# A minibinder against the helical face of a CipC-like protein

The surface covered by this binder was a mostly helical face of a eukaryotic CipC-like antibiotic response protein, where aromatic and small nonpolar side chains lay among charged and polar ones. The 74-residue minibinder met it mainly through its first and second helices. Every structure and binding effect described here was computed rather than measured.

Target sequence: MFGFGNHEEAADFVYNQDPREHESKFSHEAVGFGAGFVAMREYEKRQEAKGEHPKHEMAKEILAGIAGAEVDKLFETKGLDFLDREQAKRHARQQAEQLYDQQYAN

Starting design: SNEELARVVYEGAEAAVEWARRNLKEGKIDRKRAIQQLDYALSRVREFGKVVGTDHPLYKKAIKALEEYKKEVS

Folding the sequences together gives this model.
Amino acid sequence: MFGFGNHEEAADFVYNQDPREHESKFSHEAVGFGAGFVAMREYEKRQEAKGEHPKHEMAKEILAGIAGAEVDKLFETKGLDFLDREQAKRHARQQAEQLYDQQYAN
Amino acid sequence: SNEELARVVYEGAEAAVEWARRNLKEGKIDRKRAIQQLDYALSRVREFGKVVGTDHPLYKKAIKALEEYKKEVS
């Protein structure tokens, strides 16, 4: 405590952007990125087990549900309560749908 | 926390590699689409390097996994 002799740290902190806001944005994208790929894997496993291929609109609804569930799991198991769960789900659904479109492009 | 985010990012990178490898092997995507998605994943990991620090072991592992597989595919 009494070794506090560098005022450059205080000045640097004052001039920097709010790191929490910056970290918050990228954190939601990180969760979405991870959950989206896992959701696509889970979707493909389900379709293999069923042997059915729903129309793309229905497939994307199923995939969006899986992506939301994967985000829920991450929040419960990783302690991500400092993030907005719905923002993370939006990114995860977006990522998963992008993967779907790339794989099943029509 | 940055540690928890680093774990999520690393797991995402591993999942991206797994997705590309599996779908290339099964013929569901071509190399161009695999590389496109690996480049996207690299872009995401690099953005998180600004948050967790590029010296973080899981950041390094994520970058390595993605770049090595991208090179193998290319």

Each trial edited the best design so far, and its edits were carried forward only if predicted binding improved.

## The rim and the aromatic centre

In trial 1, grafting E4M/K28I/Y40L onto the starting design greatly loosened its predicted grip. Binder E4 had grazed the target's K78 to F82 stretch, binder K28 had brushed target Q103, and binder Y40 had rested against target Q95 and hydrogen-bonded to it. Leucine cannot make that bond, which may have mattered, but the variant could not be placed reliably and the edits were not separated.

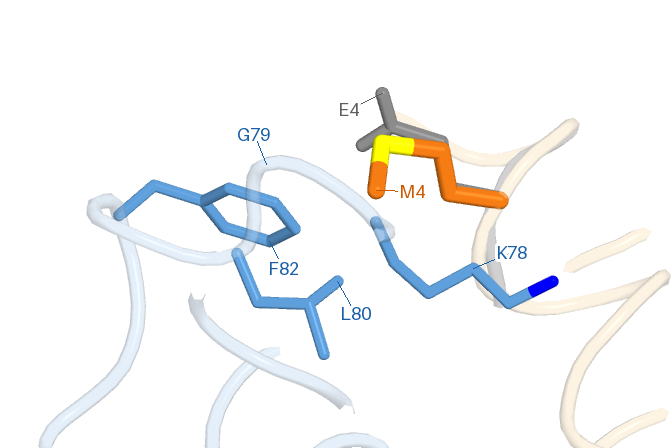
E4M, overlaid on the earlier pose near target K78, G79, L80 and F82, with the old side chain gray, the new one orange and target residues blue. These views use one predicted model apiece and draw its polar contacts as dashes; only those that persist from model to model count as bonds in the text.

Trial 2 compared G12W with the starting design, and the better predicted binder was by far the starting design. Binder G12, in helix 1, lay just within reach of target F33, G34 and F37. Glycine lets a helix approach a surface closely, so tryptophan probably had no room there. No dependable model of the complex emerged.

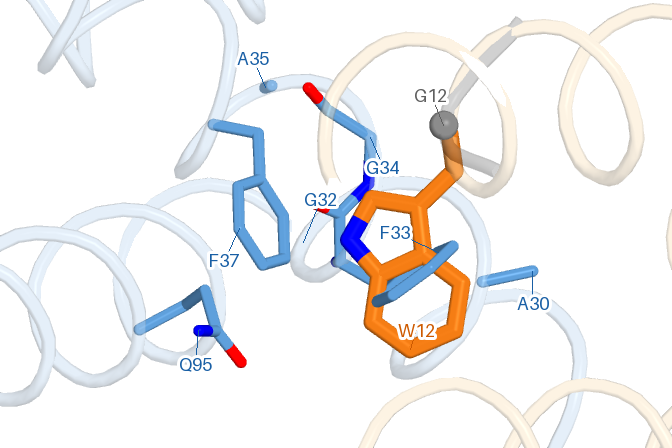
G12W, overlaid on the earlier pose among target residues including F33, G34 and F37.

Bearing G12R/A15M/A41R in trial 3, the binder was predicted to bind much less strongly. Binder G12 and A15 had skimmed the patch around target F37, while binder A41 sat against target F33. All three small residues became long ones, two of them charged, and the binding mode became uncertain. Crowding of this nonpolar patch was a likely cause.

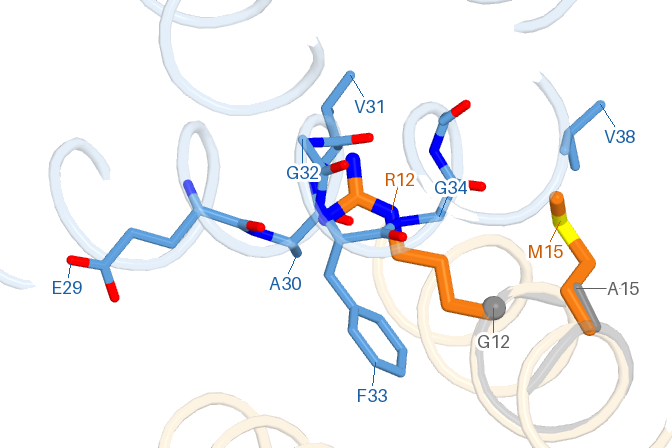
G12R and A15M, overlaid on the earlier pose near target residues including F33, G34 and V38.

With R22P/Q37I/E47A in trial 4, predicted binding went down sharply. Binder R22 had been near target R41 and E44, and binder E47 had leaned on target F26. Binder Q37 had touched target F37 and L99 and hydrogen-bonded to Q102. The variant had no trustworthy placement. Proline may have disrupted helix 1, although its effect was not isolated.

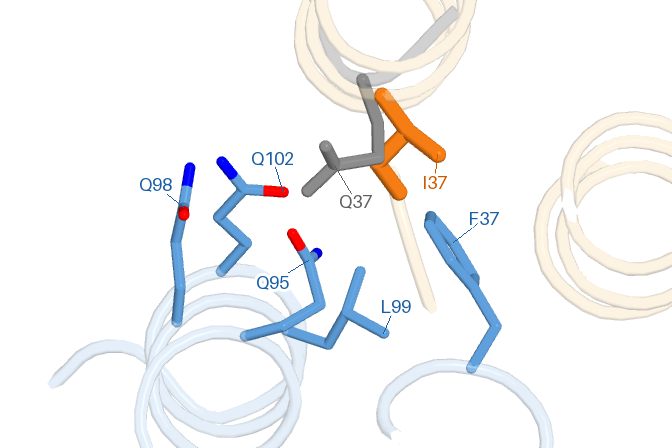
Q37I, overlaid on the earlier pose near target F37, Q95, Q98, L99 and Q102.

In trial 5, adding E4K/R7E/Q37I to the starting design greatly improved its modelled grip. Where binder E4 had made only glancing contact, K4 lay along target K78 and L80 and hydrogen-bonded to the backbone of K78 and G79. Binder R7 had lacked a steady partner, whereas E7 formed a salt bridge with target K78. Binder I37 gave up the hydrogen bond to target Q102 and only grazed target F37 and L99.

Elsewhere, binder A15, E18 and W19 settled against target V38, R41 and M40, respectively, while binder I29 left target Q103. Lysine suits exposed backbone carbonyls and glutamate complements a target lysine, so better matching at this rim plausibly helped, though no single edit could be credited. All three were carried forward.

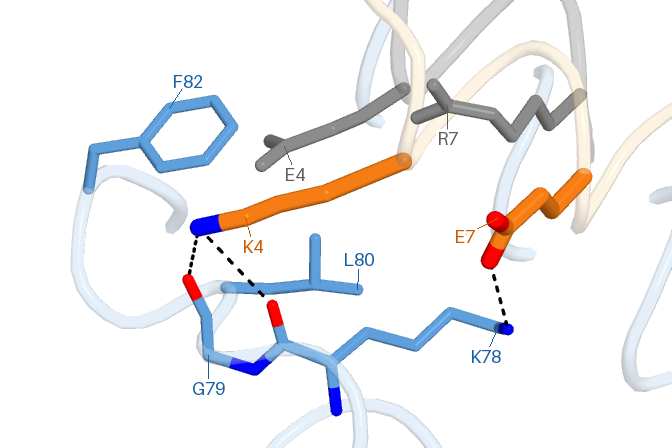
E4K and R7E beside target K78, G79, L80 and F82.

## Along the target helix from H22 to F37

Trial 6 set A13W against the best design so far, and the prediction strongly favored keeping alanine. Binder A13 had only light contact with target F33, and the tryptophan variant found no convincing position on the target. The large ring may have obstructed the interface or disturbed the binder's own packing.

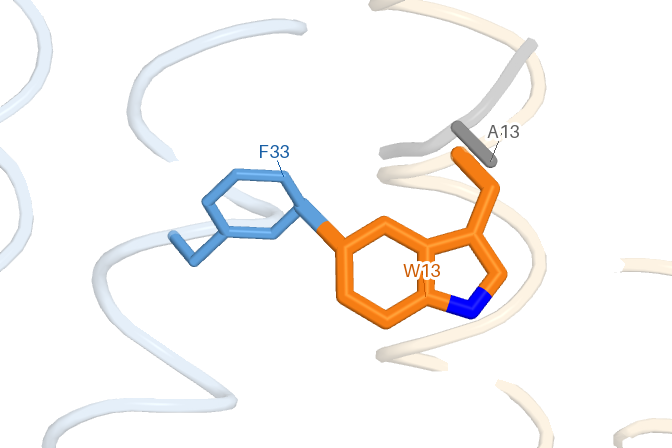
A13W beside target F33.

Carrying Q36F/I37F/K50I in trial 7, the binder was expected to bind less strongly. Binder position 36 exchanged contact with target F2 for Q102, and the new phenylalanine at binder position 37 rested on target L99 and Q102. Binder I50 kept the lysine's contact with target F26 and added H22, while binder R33 gained a hydrogen bond to target Q102. These contacts did not explain the decline.

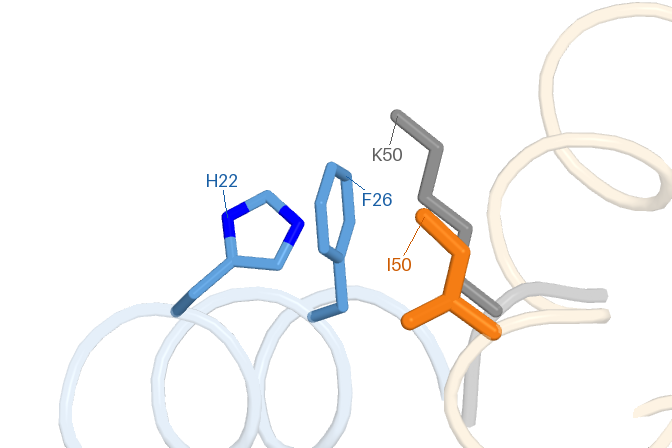
K50I beside target H22 and F26.

With V9I in trial 8, computed binding went down. Binder V9 had skimmed target A30 and F33, and the larger isoleucine pressed against A30. Binder I37 gained contact with target F37, but binder K4 lost its hydrogen bond to target G79 and binder K50 left target F26. The extra carbon may have shifted the binder at the expense of both ends of the interface.

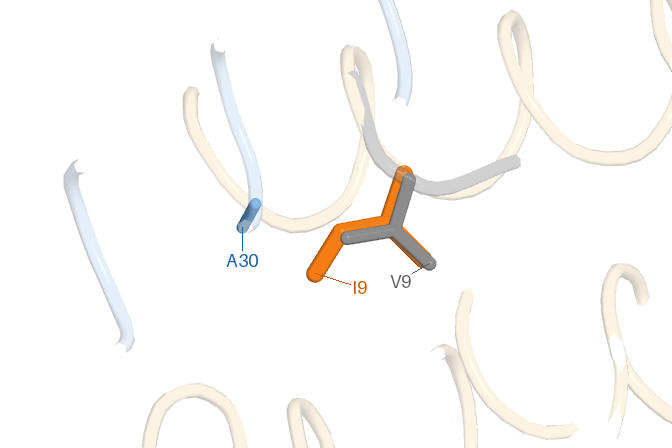
V9I beside target A30.

In trial 9, placing G12R alone on the best design so far severely loosened its predicted grip. The glycine's close approach to target F33, G34 and F37 gave way to an unresolved binding mode. Arginine and tryptophan differ greatly in chemistry, so their similar outcomes suggested that bulk was the problem.

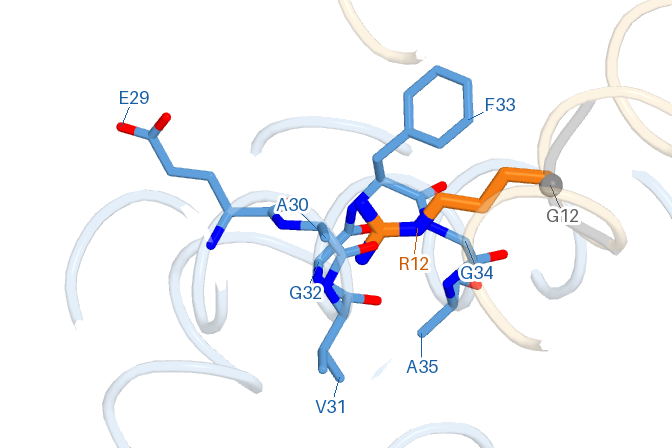
G12R, overlaid on the earlier pose along target E29 to A35.

Trial 10 tested G12W/Y40I/K50S, and the best design so far remained much the better predicted binder. Binder Y40 had lain against target F4, F37 and Q95, hydrogen-bonding to the last, and binder K50 had touched target F26. The variant could not be positioned with confidence. Given trial 2, tryptophan at position 12 may have been enough to cause this, leaving the other edits hard to judge.

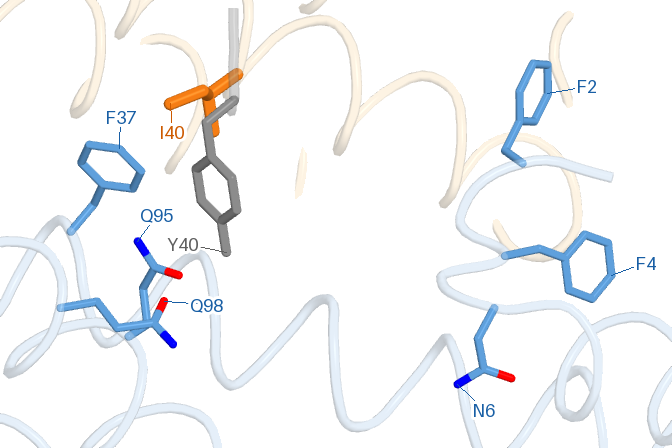
Y40I among target residues including F4, F37 and Q95.

## The ends and flanks of the interface

Bearing L5F/E7D/K50G in trial 11, the binder was predicted to bind far more weakly. Binder F5 retained the leucine's contact with target S27 and reached F82 and L83, while binder D7 preserved the salt bridge to target K78. Binder G50 lost the contact with target F26. That loss, together with glycine's poor helix propensity, may have outweighed the added contacts, but the other edits could also have contributed.

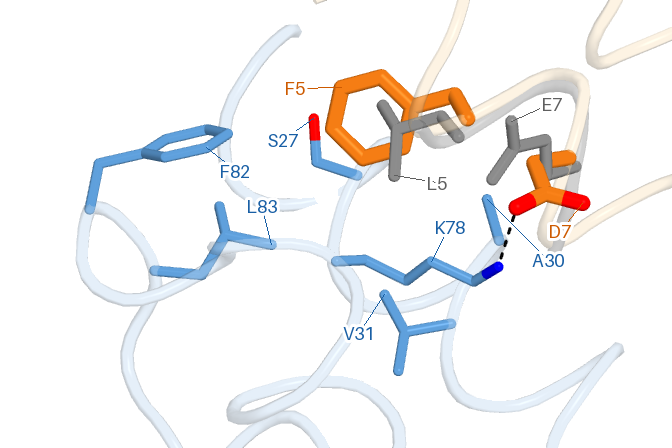
L5F and E7D near target residues including S27, K78, F82 and L83.

With W19Y/E47Q/V51K in trial 12, modelled binding fell steeply. Binder W19 had touched target M40 and Q103 and hydrogen-bonded to E44, whereas Y19 kept M40 and bonded to Q103. Binder Q47 lost the glutamate's contact with target F26, as did the unedited K50. Binder K51 kept the valine's contact with target F26 but not E23. A poorer fit around that ring was one possible cause, despite new contact between binder V8 and target V31.

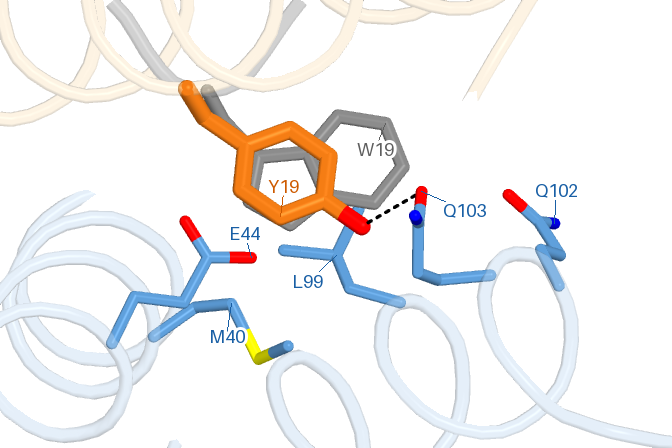
W19Y near target M40, E44, L99, Q102 and Q103.

In trial 13, introducing R44L greatly weakened the predicted hold on the target. Binder R44 had formed a salt bridge with target E29 while lying against F33. Leucine offers nonpolar surface but neither the charge nor the reach, and the variant had no reliable bound arrangement. The site appeared to need arginine's combination of properties.

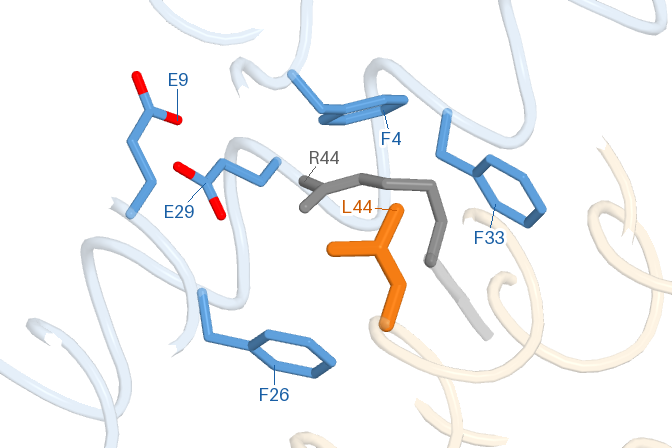
R44L near target residues including F26, E29 and F33.

Trial 14 weighed V51L against the best design so far, and the valine design was the better predicted binder. Both side chains rested on target E23 and F26. With leucine, binder K50 lost contact with target F26 while binder I37 gained it with target F37, hinting that the longer side chain nudged helix 2.

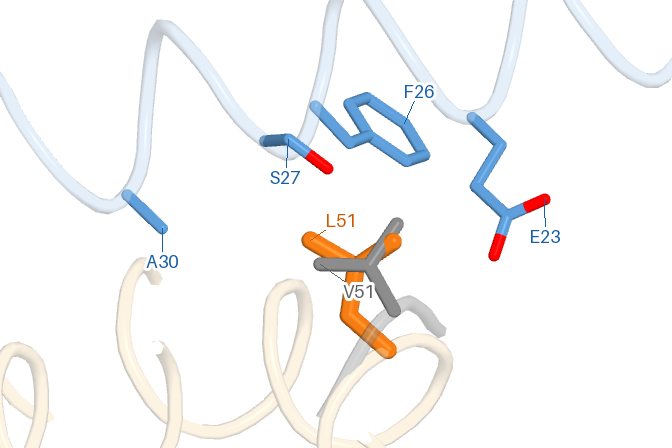
V51L beside target E23, F26, S27 and A30.

Carrying L5Y/W19Y/V45M in trial 15, the binder was expected to bind much less strongly. Binder L5 had met target S27, binder W19 had engaged target M40, E44 and Q103, and binder V45 had sat against target F33. With separate patches altered and no credible complex to inspect, the loss could not be assigned to any one edit.

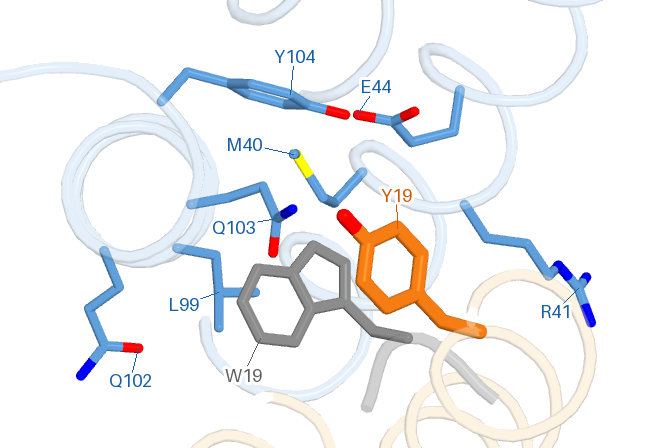
W19Y among target residues including M40, R41, E44 and Q103.

With W19L in trial 16, predicted binding went up. Binder L19 surrendered the tryptophan's hydrogen bond to target E44 and its contact with Q103, and nestled against F37 and M40. Target E44 also lost its hydrogen bond with binder N23 but gained a salt bridge with binder K28, and binder E7 added side-chain packing with target K78. Leucine probably fitted the nonpolar patch while leaving the target glutamate free for a charged partner. The edit was carried forward.

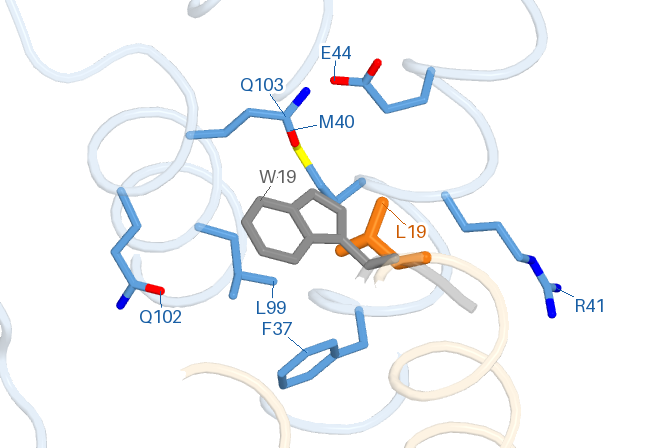
W19L among target residues including F37, M40, E44 and Q103.

In trial 17, grafting L5T/N23H/Y40V onto the best design so far greatly loosened its computed grip. Binder T5 only brushed target S27, where leucine had rested, and binder V40 kept target F37 but lost the tyrosine's packing and hydrogen bond with Q95. Binder H23 retained the bond to target Q103, added one to E44 and lay against Q103 and Y104.

Binder V8 and V9 gained contacts, but the salt bridges from binder K28 to target E44 and from binder R44 to target E29 disappeared, as did the contact of binder F48 with E29. The new interactions apparently did not compensate.

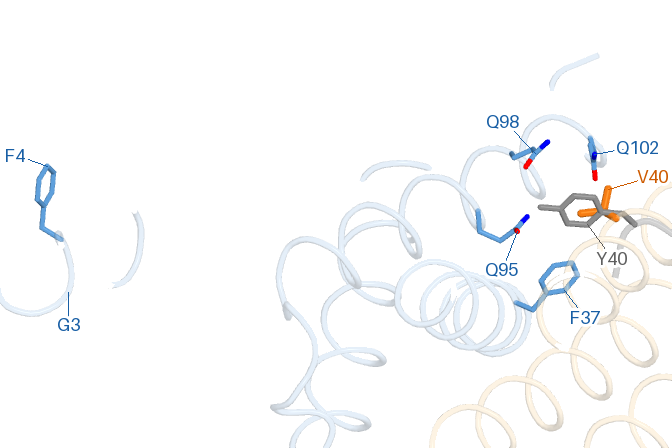
Y40V near target residues including F4, F37 and Q95.

Trial 18 compared V8L with the best design so far, and the variant was the weaker predicted binder. Leucine touched target V31, L74 and K78 just as valine had. However, target K78 lost its salt bridge with binder E11 and its packing with binder E7, suggesting that the larger side chain disturbed the neighboring charge pairs.

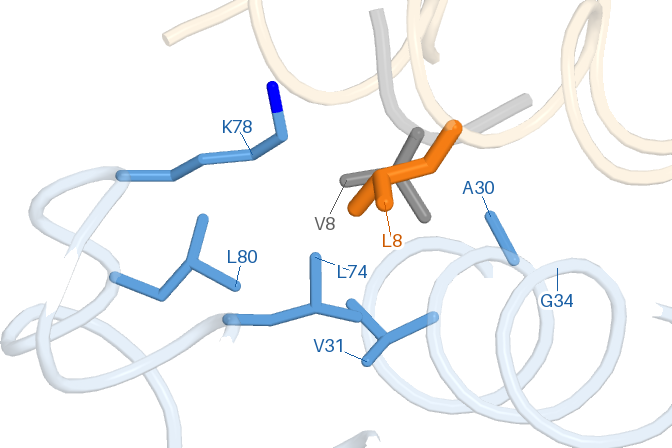
V8L among target residues including V31, L74 and K78.

## The whole interface

The best design overall came from trial 16 and carried E4K/R7E/W19L/Q37I. It was predicted to bind far better than the starting design, with a confidently modelled interface.

Final sequence: SNEKLAEVVYEGAEAAVELARRNLKEGKIDRKRAIQILDYALSRVREFGKVVGTDHPLYKKAIKALEEYKKEVS

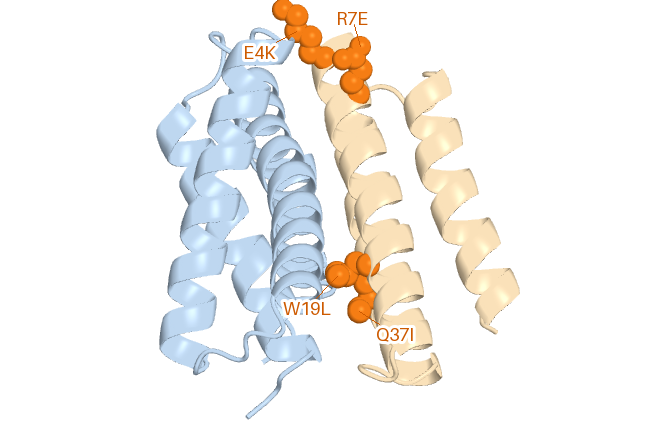
The final complex, with the target pale blue, the binder pale orange and side chains that differ from the start as orange spheres.

At the centre, the predictions favored small binder residues against target F33 and F37: glycine at 12 and alanine at 13, with alanines also retained at 15, 16 and 41. They favored moderate nonpolar side chains around these, namely valine at 8, 9 and 51, and leucine at 19 against target F37 and M40. Binder F48, never edited, covered target F26, A30 and F33.

Around that centre, the predictions favored complementary polar groups. Binder R44, paired with target E29, had the support of a single-edit trial. The best model also placed binder K4 at the backbone of target K78 and G79, binder E7 and E11 at target K78, binder E18 at target R41, binder K28 at target E44 and binder Y40 at target Q95, though none of these was tested alone.

The changes to avoid, by these predictions, were bulk at binder positions 12 and 13, replacing the charged arginine at 44 with leucine, and even modest enlargement of the valines at 8, 9 and 51. A close fit that preserved the surrounding salt bridges appeared to matter more than added side-chain surface.